Recognition of a helical face on a phage connector protein by a two-helix minibinder

The target is a phage gp6-like head-tail connector protein from an unclassified Sulfitobacter phage sequence, a member of a family that helps join the capsid to the tail in tailed phages. The chosen site poses a mixed chemical problem. Its floor is greasy, built from alanine, methionine, leucine and tryptophan side chains on several helices, while its rim carries acidic residues on one side and basic residues on another. A binder must therefore bury nonpolar surface and still satisfy charge at the edges. The binder here is a 70-residue minibinder whose two helices both lie against the site. All structures and outcomes described below are computed, with effects on binding predicted from modelled interfaces; none was measured.

Target sequence: MEIMDEIAPAVTVEDFLAATHMPEGDAADRFAIEMALSAAEAMVTTATGRPLSERLCRFELPAGWATWSVPVLPVSSVEMVEAQNILGAWVELGAVAVLRDAYSAPVVELVPVTASRLRITVKAGYAENPLPQLRQAVILLAKEWFEAGIAVEDQGKLELSFGALRLIKQVRYRPAAQFGWVG

Starting binder sequence: DDDDDEELLEEIREAFKEFREVVEEFKALLKSNSGSDDSDARYRRLRRQARSLMRKLERLYLRFLRRHDD

The two are predicted to dock like this:
Amino acid sequence: MEIMDEIAPAVTVEDFLAATHMPEGDAADRFAIEMALSAAEAMVTTATGRPLSERLCRFELPAGWATWSVPVLPVSSVEMVEAQNILGAWVELGAVAVLRDAYSAPVVELVPVTASRLRITVKAGYAENPLPQLRQAVILLAKEWFEAGIAVEDQGKLELSFGALRLIKQVRYRPAAQFGWVG
Amino acid sequence: DDDDDEELLEEIREAFKEFREVVEEFKALLKSNSGSDDSDARYRRLRRQARSLMRKLERLYLRFLRRHDD
């Protein structure tokens, strides 16, 4: 999955400070928190398949599938389908995709195309009100990463956030298996 | 197994050490800032380094999650 646009953070530095009851800190602290939040959101997005805000996501897949189970949820639209030609260039196709079950188990139904590879761009993620577990997982991970990144006395032993991993497992989207065209 | 987990945790610890170094370099930049194009270029480099380290941490944590996925 490739994210095609810049995205405002779902959890701001201010949100993080409020949720963790931490002092504001200096500019270096805020830089470290910002970096940790960005990475935590990316990790939670990948691990759950649930982008916390809308973005354009591009996927590369083999041609020949009749249906493609999208590995992210929710999906509001299919924005583009491209086929790779014999020169290796990507060429946009017309109306070859129909989106089903956008908010539960998104599937793209595909018309057969003569190509070796396809590239599909979807608009995915929560437009508003993501699941609370997503935001909480981001906060917990970012706190762990921030504290490990600036805490000198805790360098000897790292404890991973099992609370964040539990939240991720509770809401993880599992796409259905892919089914191809015979042939 | 436990040996593979310990290797993964050590990679995570190394990535945190590198991230801490980036934060300390950012602190040094703030203290020495003369308000120039050189300061902007250094800031952009530090942001790229921090993003690269954070992507590494993301990959390592995803590996940990997959190994403990019941």

In the starting model, helix 1 of the binder ran past target residues A27, A28, F31 and A148, and helix 2 followed M35, A39, M43 and A47 towards L165. Each variant below was compared with the best design so far.

The first variant carried L46F, near the start of helix 2. L46F rendered the binder less potent at binding the target, by prediction. L46 had sat at the margin of the interface, only grazing the target's F31, and F46 did no more. The larger aromatic ring thus found no new partner, and a nearby contact between the binder's Y61 and the target's E144 was lost. The contacts offer only a partial explanation. The starting design was kept.

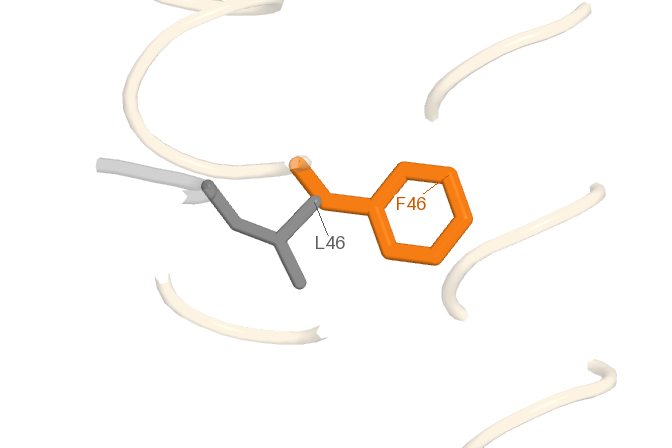
Close-up of L46F, with the old side chain in gray and the new one in orange; target residues would be blue, but none is close enough to be drawn. The close-ups each come from a single predicted structure, whose polar contacts are dashed; the discussion ignores those that don't recur across predictions.

The next variant combined F26Y + E58L + L65F + D69A. The combination is worth a look, because it was not predicted to move binding to the target appreciably. Y26 kept the contacts of F26 with A28 and F31. L58 still met A42 and M43 but lost the hydrogen bond of E58 to T46. F65 reached M43 and I168 as well as L165, whereas A69 gave up the salt bridges of D69 to R172 and R174. Gains in nonpolar contact may have been offset by lost polar ones, though the combination cannot show which substitution did what. None was carried forward.

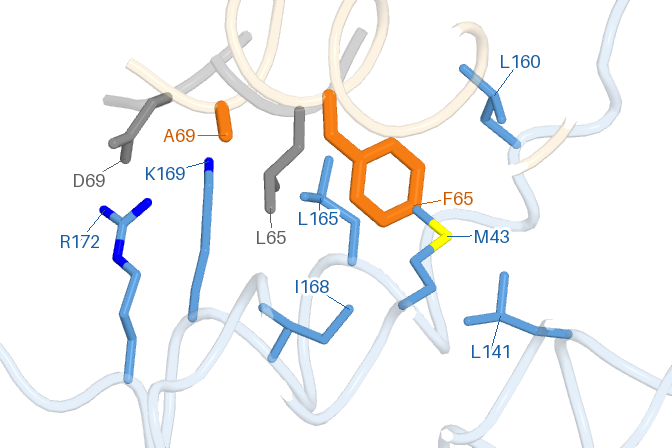
Close-up of L65F and D69A, with target residues M43, L141, L160, L165, I168, K169 and R172.

L65F was then made alone, near the end of helix 2. Adding L65F to the binder should make binding tighter, according to the model. L65 had touched only L165 of the target; F65 also met A47, I168 and K169. The likely reason is that a larger nonpolar side chain covers more of this greasy patch. L65F was carried forward.

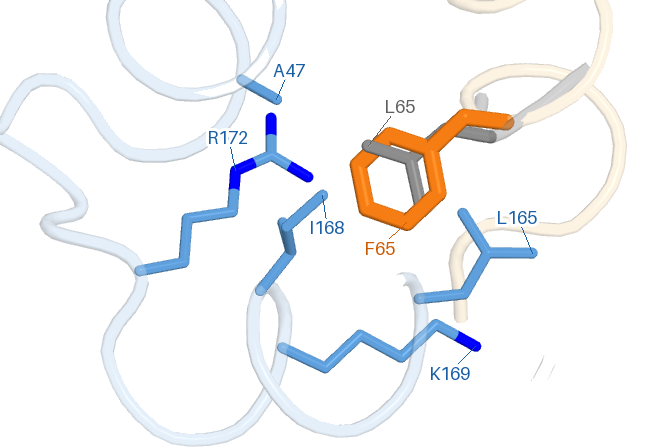
Close-up of L65F, with target residues A47, L165, I168, K169 and R172.

Another variant brought together L9F + K27Q + A50L + R51H. Under these substitutions, predicted binding to the target was far worse. F9 lost the contact of L9 with L160, and Q27 kept its place beside A28 while gaining a hydrogen bond to D29. L50 added A32 to the F31 and M35 contacts of A50, and H51 settled against M35. Elsewhere, the binder's F19 lost its contact with M35. Since several new contacts formed, the contacts do not explain so large a loss, and no single substitution can be blamed. The best design so far stayed as it was.

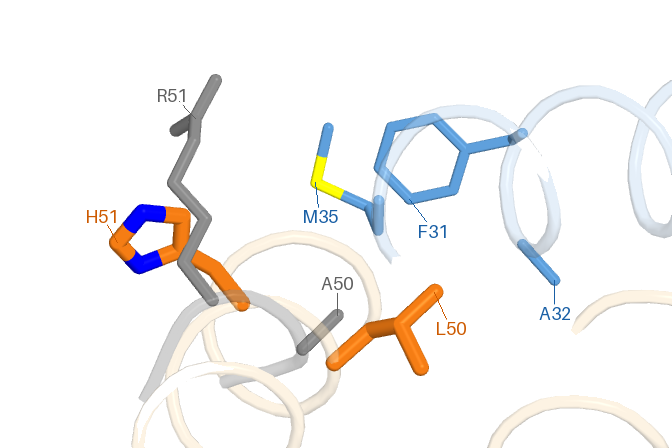
Close-up of A50L and R51H, with target residues F31, A32 and M35.

Position 65 was next changed by F65S. Basically, F65S pushed predicted binding sharply downward. F65 had lain against A47, L165, I168 and K169, and S65 merely brushed L165 and R172. Serine is small and polar, so it probably left much of this nonpolar surface uncovered. A new contact between the binder's F64 and L165 did not make up for it. F65 was retained.

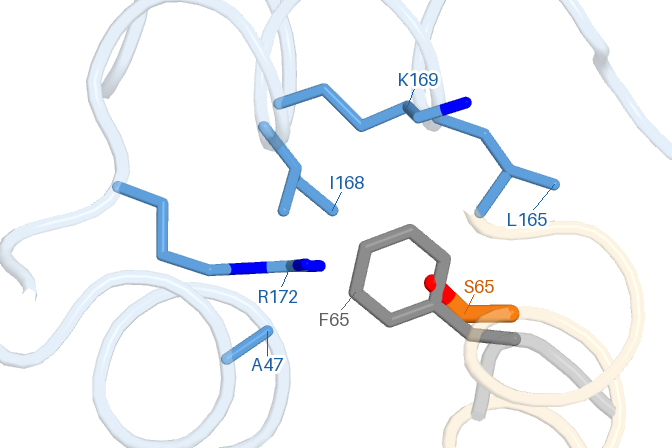
Close-up of F65S, with target residues A47, L165, I168, K169 and R172.

Y61F altered a residue in the middle of the helix 2 contact surface. With Y61F, the binder may well bind the target less avidly, the prediction suggests. Y61 had touched M43, L141, E144, W145 and L160 and had made hydrogen bonds to E144 and W145. F61 held on to W145 alone. Phenylalanine lacks tyrosine's hydroxyl group, and the loss of those hydrogen bonds probably contributed. Y61 was retained.

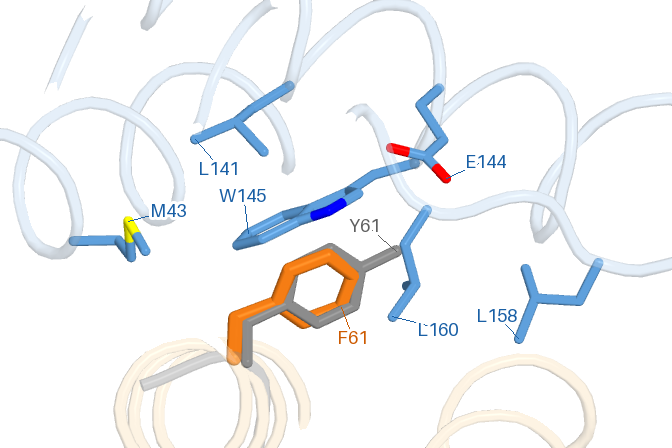
Close-up of Y61F, with target residues M43, L141, E144, W145, L158 and L160.

L9F, near the start of helix 1, was now made alone. It rendered the binder neither more nor less potent at binding the target, as far as the model could tell. Both L9 and F9 rested on L160, so one nonpolar side chain seems to have replaced another at little cost. This also suggests that L9F by itself was not behind the poor showing of the earlier combination that contained it. The substitution was not carried forward.

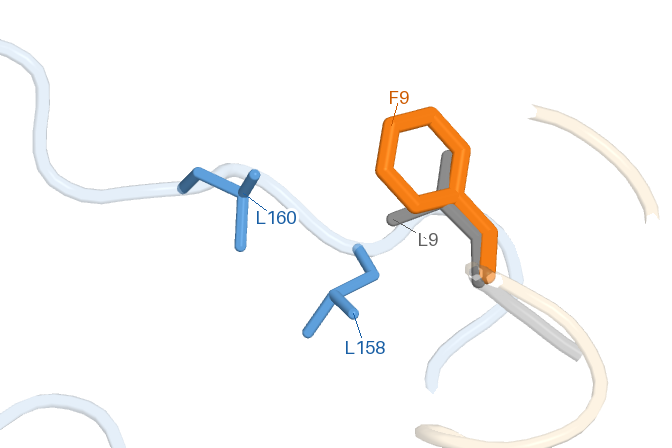
Close-up of L9F, with target residues L158 and L160.

R66F changed the neighbor of F65 on helix 2. R66F is worth a look, because it was predicted to improve binding to the target. R66 had only skimmed T46, while F66 lay against A47, L165 and R172. F65 shifted in response, gaining M43 but losing A47, I168 and K169. An aromatic side chain probably suits this largely nonpolar patch better than a charged one that had no firm partner. R66F was carried forward.

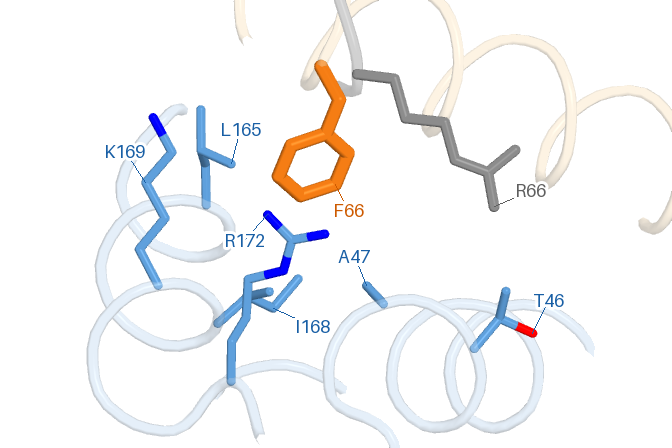
Close-up of R66F, with target residues T46, A47, L165, I168, K169 and R172.

Y61L returned to the tyrosine on helix 2. Adding Y61L to the binder should make binding much weaker, by prediction. L61 kept M43 and W145 but lost L141, E144 and L160, together with the hydrogen bonds to E144 and W145. The binder's R20 also lost its hydrogen bond to the backbone of A148. Leucine is neither aromatic nor able to form the side-chain hydrogen bonds of tyrosine, which fits the loss. Y61 stayed.

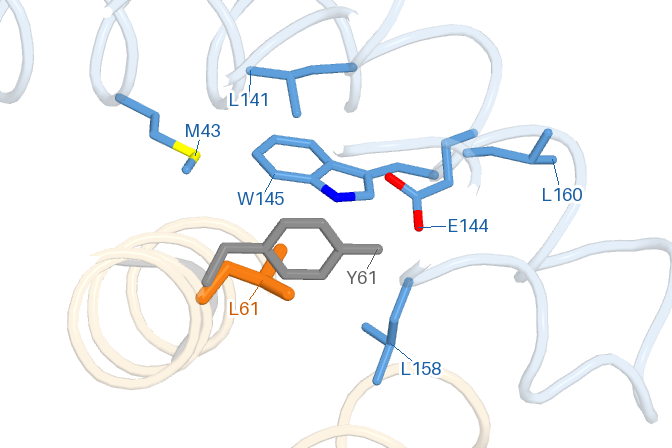
Close-up of Y61L, with target residues M43, L141, E144, W145, L158 and L160.

E7R reversed a charge near the beginning of helix 1. Under E7R, predicted binding to the target was essentially unaffected. Neither E7 nor R7 had a lasting contact with the target, so the side chain was probably too remote to matter. The best design so far kept E7.

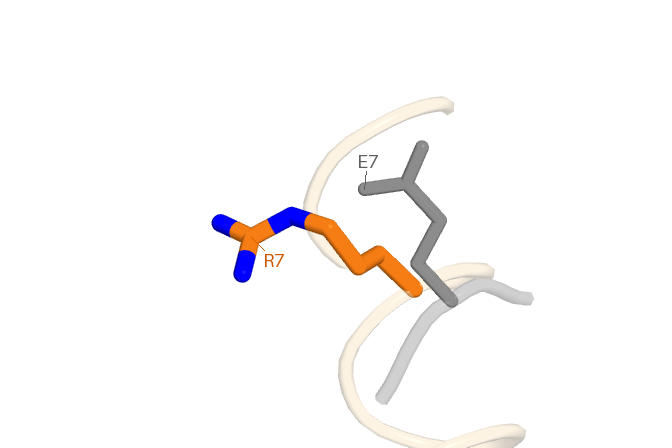
Close-up of E7R, with no target residue close enough to be drawn.

A50G removed the small side chain of A50 on helix 2. Basically, A50G pushed predicted binding nowhere. A50 had touched F31 and M35, and G50 only grazed M35. The binder's R47 and R51 both moved onto M35, which may have compensated. A50 was retained.

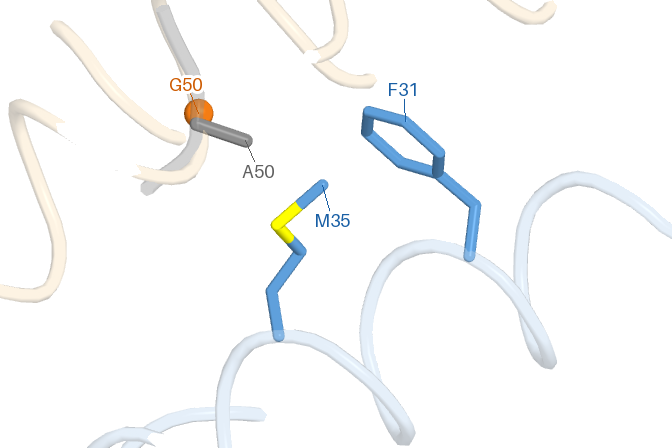
Close-up of A50G, with target residues F31 and M35.

M54Y placed an aromatic residue at the middle of helix 2. With M54Y, the binder may well bind the target far less avidly, the model predicts. M54 had lain against M35 and A39; Y54 met both and added A36 and W145. The contacts therefore do not explain the loss, although the larger, more polar side chain may simply fit poorly here. M54 was retained.

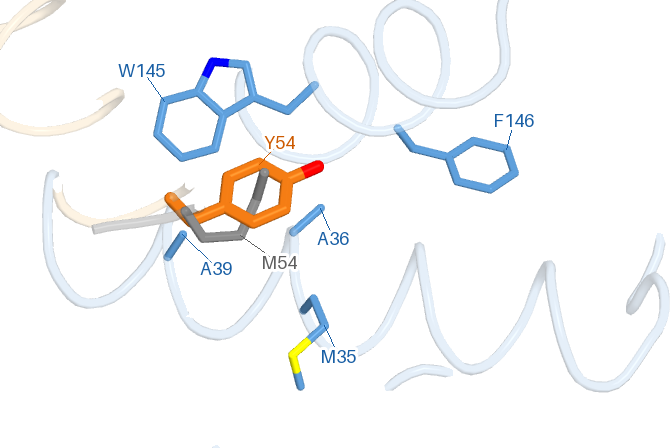
Close-up of M54Y, with target residues M35, A36, A39, W145 and F146.

The following variant combined I12W + R20Y + R51M + M54L. Together they rendered the binder far less potent at binding the target, by prediction. W12 added L160 to the L158 contact of I12, M51 moved onto S38, and L54 kept the M35 and A39 contacts of M54. At position 20, R20 had made hydrogen bonds to the backbone of A148 and A151; Y20 made none and touched only G149. That lost polar contact may have contributed, but the substitutions were not separated. None was carried forward.

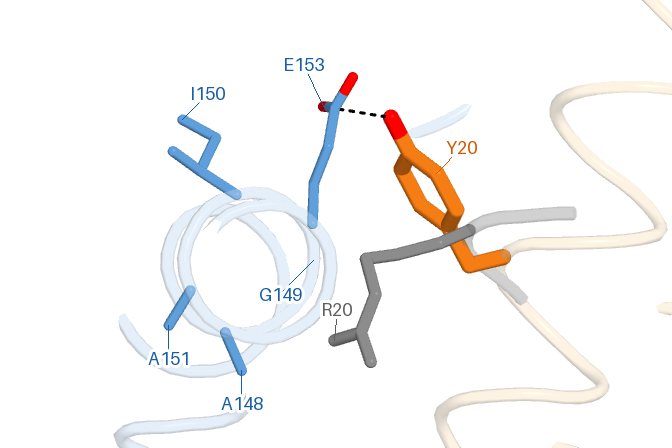
Close-up of R20Y, with target residues A148, G149, I150, A151 and E153.

K27R kept a positive charge on helix 1. K27R is worth a look, because it was predicted to improve binding to the target. K27 had only lain against A28; R27 kept that contact and formed salt bridges with D26 and D29. Pairing opposite charges is the likely benefit, and it appeared despite the loss of the salt bridge between the binder's R47 and E34. K27R was carried forward.

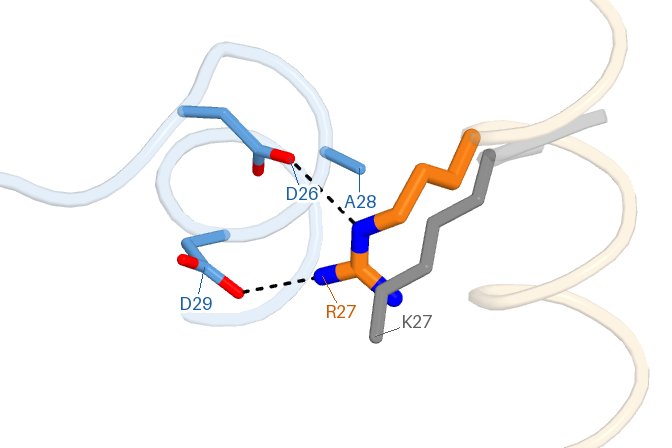
Close-up of K27R, with target residues D26, A28 and D29.

E58A shortened an acidic side chain on helix 2. Adding E58A to the binder should make binding no different, by prediction. E58 had touched A42 and M43, while A58 touched W145. The binder's R47 regained its salt bridge with E34, and M54 reached W145. These shifts may have balanced the lost contacts. E58 was kept.

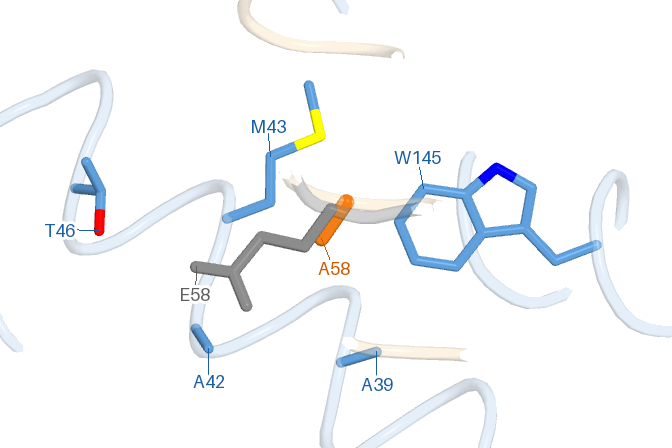
Close-up of E58A, with target residues A39, A42, M43, T46 and W145.

Another variant joined F16I + F26Y + E58A + D69N. Under this combination, predicted binding to the target was better. I16 kept A148 and L158 but let go of W145, Y26 held the A28 and F31 contacts of F26, and A58 rested on M43. D69 had formed a salt bridge with R172; N69 lay against K169, and its backbone made hydrogen bonds to R172 and R174. The binder's V23 also gained A28 and F31. Because E58A alone had made no difference, the gain probably came from the other substitutions or from the combination, but it cannot be assigned further. All four were carried forward.

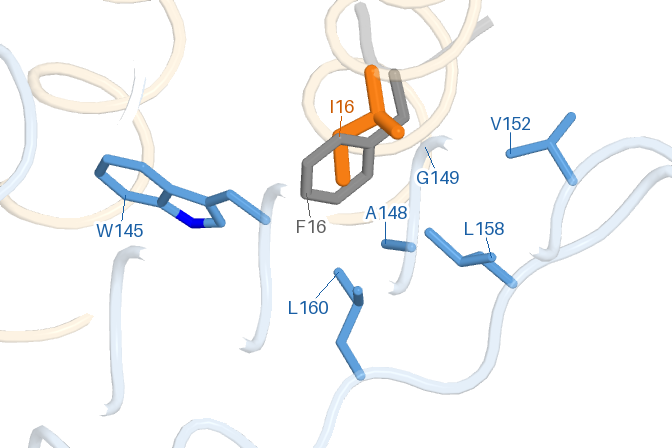
Close-up of F16I, with target residues W145, A148, G149, V152, L158 and L160.

F64Y added a hydroxyl group to an aromatic residue near the end of helix 2. Basically, F64Y pushed predicted binding nowhere. F64 and Y64 both touched F162 and L165, so the aromatic contact was preserved and the added polarity found no recorded partner. F64 was kept.

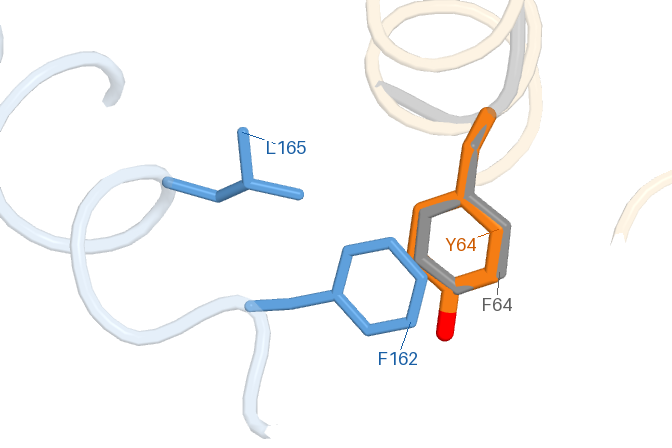
Close-up of F64Y, with target residues F162 and L165.

The overall best design therefore carried L65F + R66F + K27R + F16I + F26Y + E58A + D69N, and was predicted to bind far better than the starting design.

Final binder sequence: DDDDDEELLEEIREAIKEFREVVEEYRALLKSNSGSDDSDARYRRLRRQARSLMRKLARLYLRFFFRHND

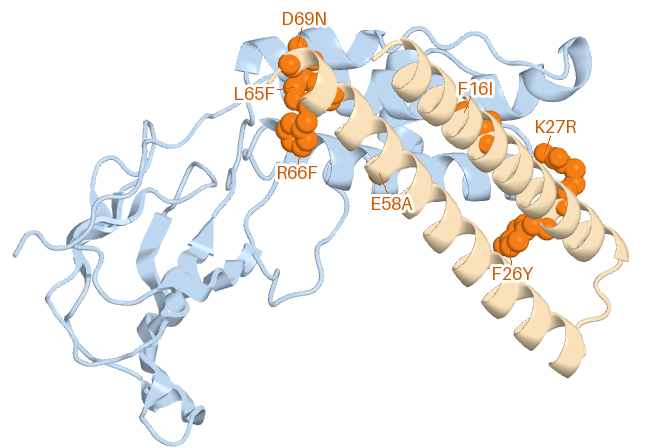
The whole final complex, with the target in pale blue, the binder in pale orange and the side chains that differ from the start as orange spheres.

What this target wants from a binder, so far as the predictions show, is a nonpolar helical surface with well-placed polar groups. Towards the end of helix 2, they favor phenylalanine at positions 65 and 66, against A47, L165 and their neighbors; at 65, leucine was less favorable and serine much less so. Position 61 wants tyrosine, which combines nonpolar contact with hydrogen bonds to E144 and W145, since both phenylalanine and leucine were predicted to weaken binding. Position 54 favors methionine over tyrosine, while leucine there was tried only in a losing combination. On helix 1, position 27 favors arginine, facing D26 and D29, over lysine.

Other positions call for more caution. Arginine at position 20 looks useful for its polar contacts, but its replacement was never tested alone. Isoleucine at 16, tyrosine at 26 and asparagine at 69 belong to a favorable combination, not to proven individual gains. Positions 9 and 64 tolerated a change of nonpolar or aromatic side chain, position 50 tolerated glycine, and position 58 tolerated alanine. The predictions advise against a small polar residue at 65, the loss of tyrosine at 61, and tyrosine at 54. They also warn that extra contacts alone do not guarantee tighter binding.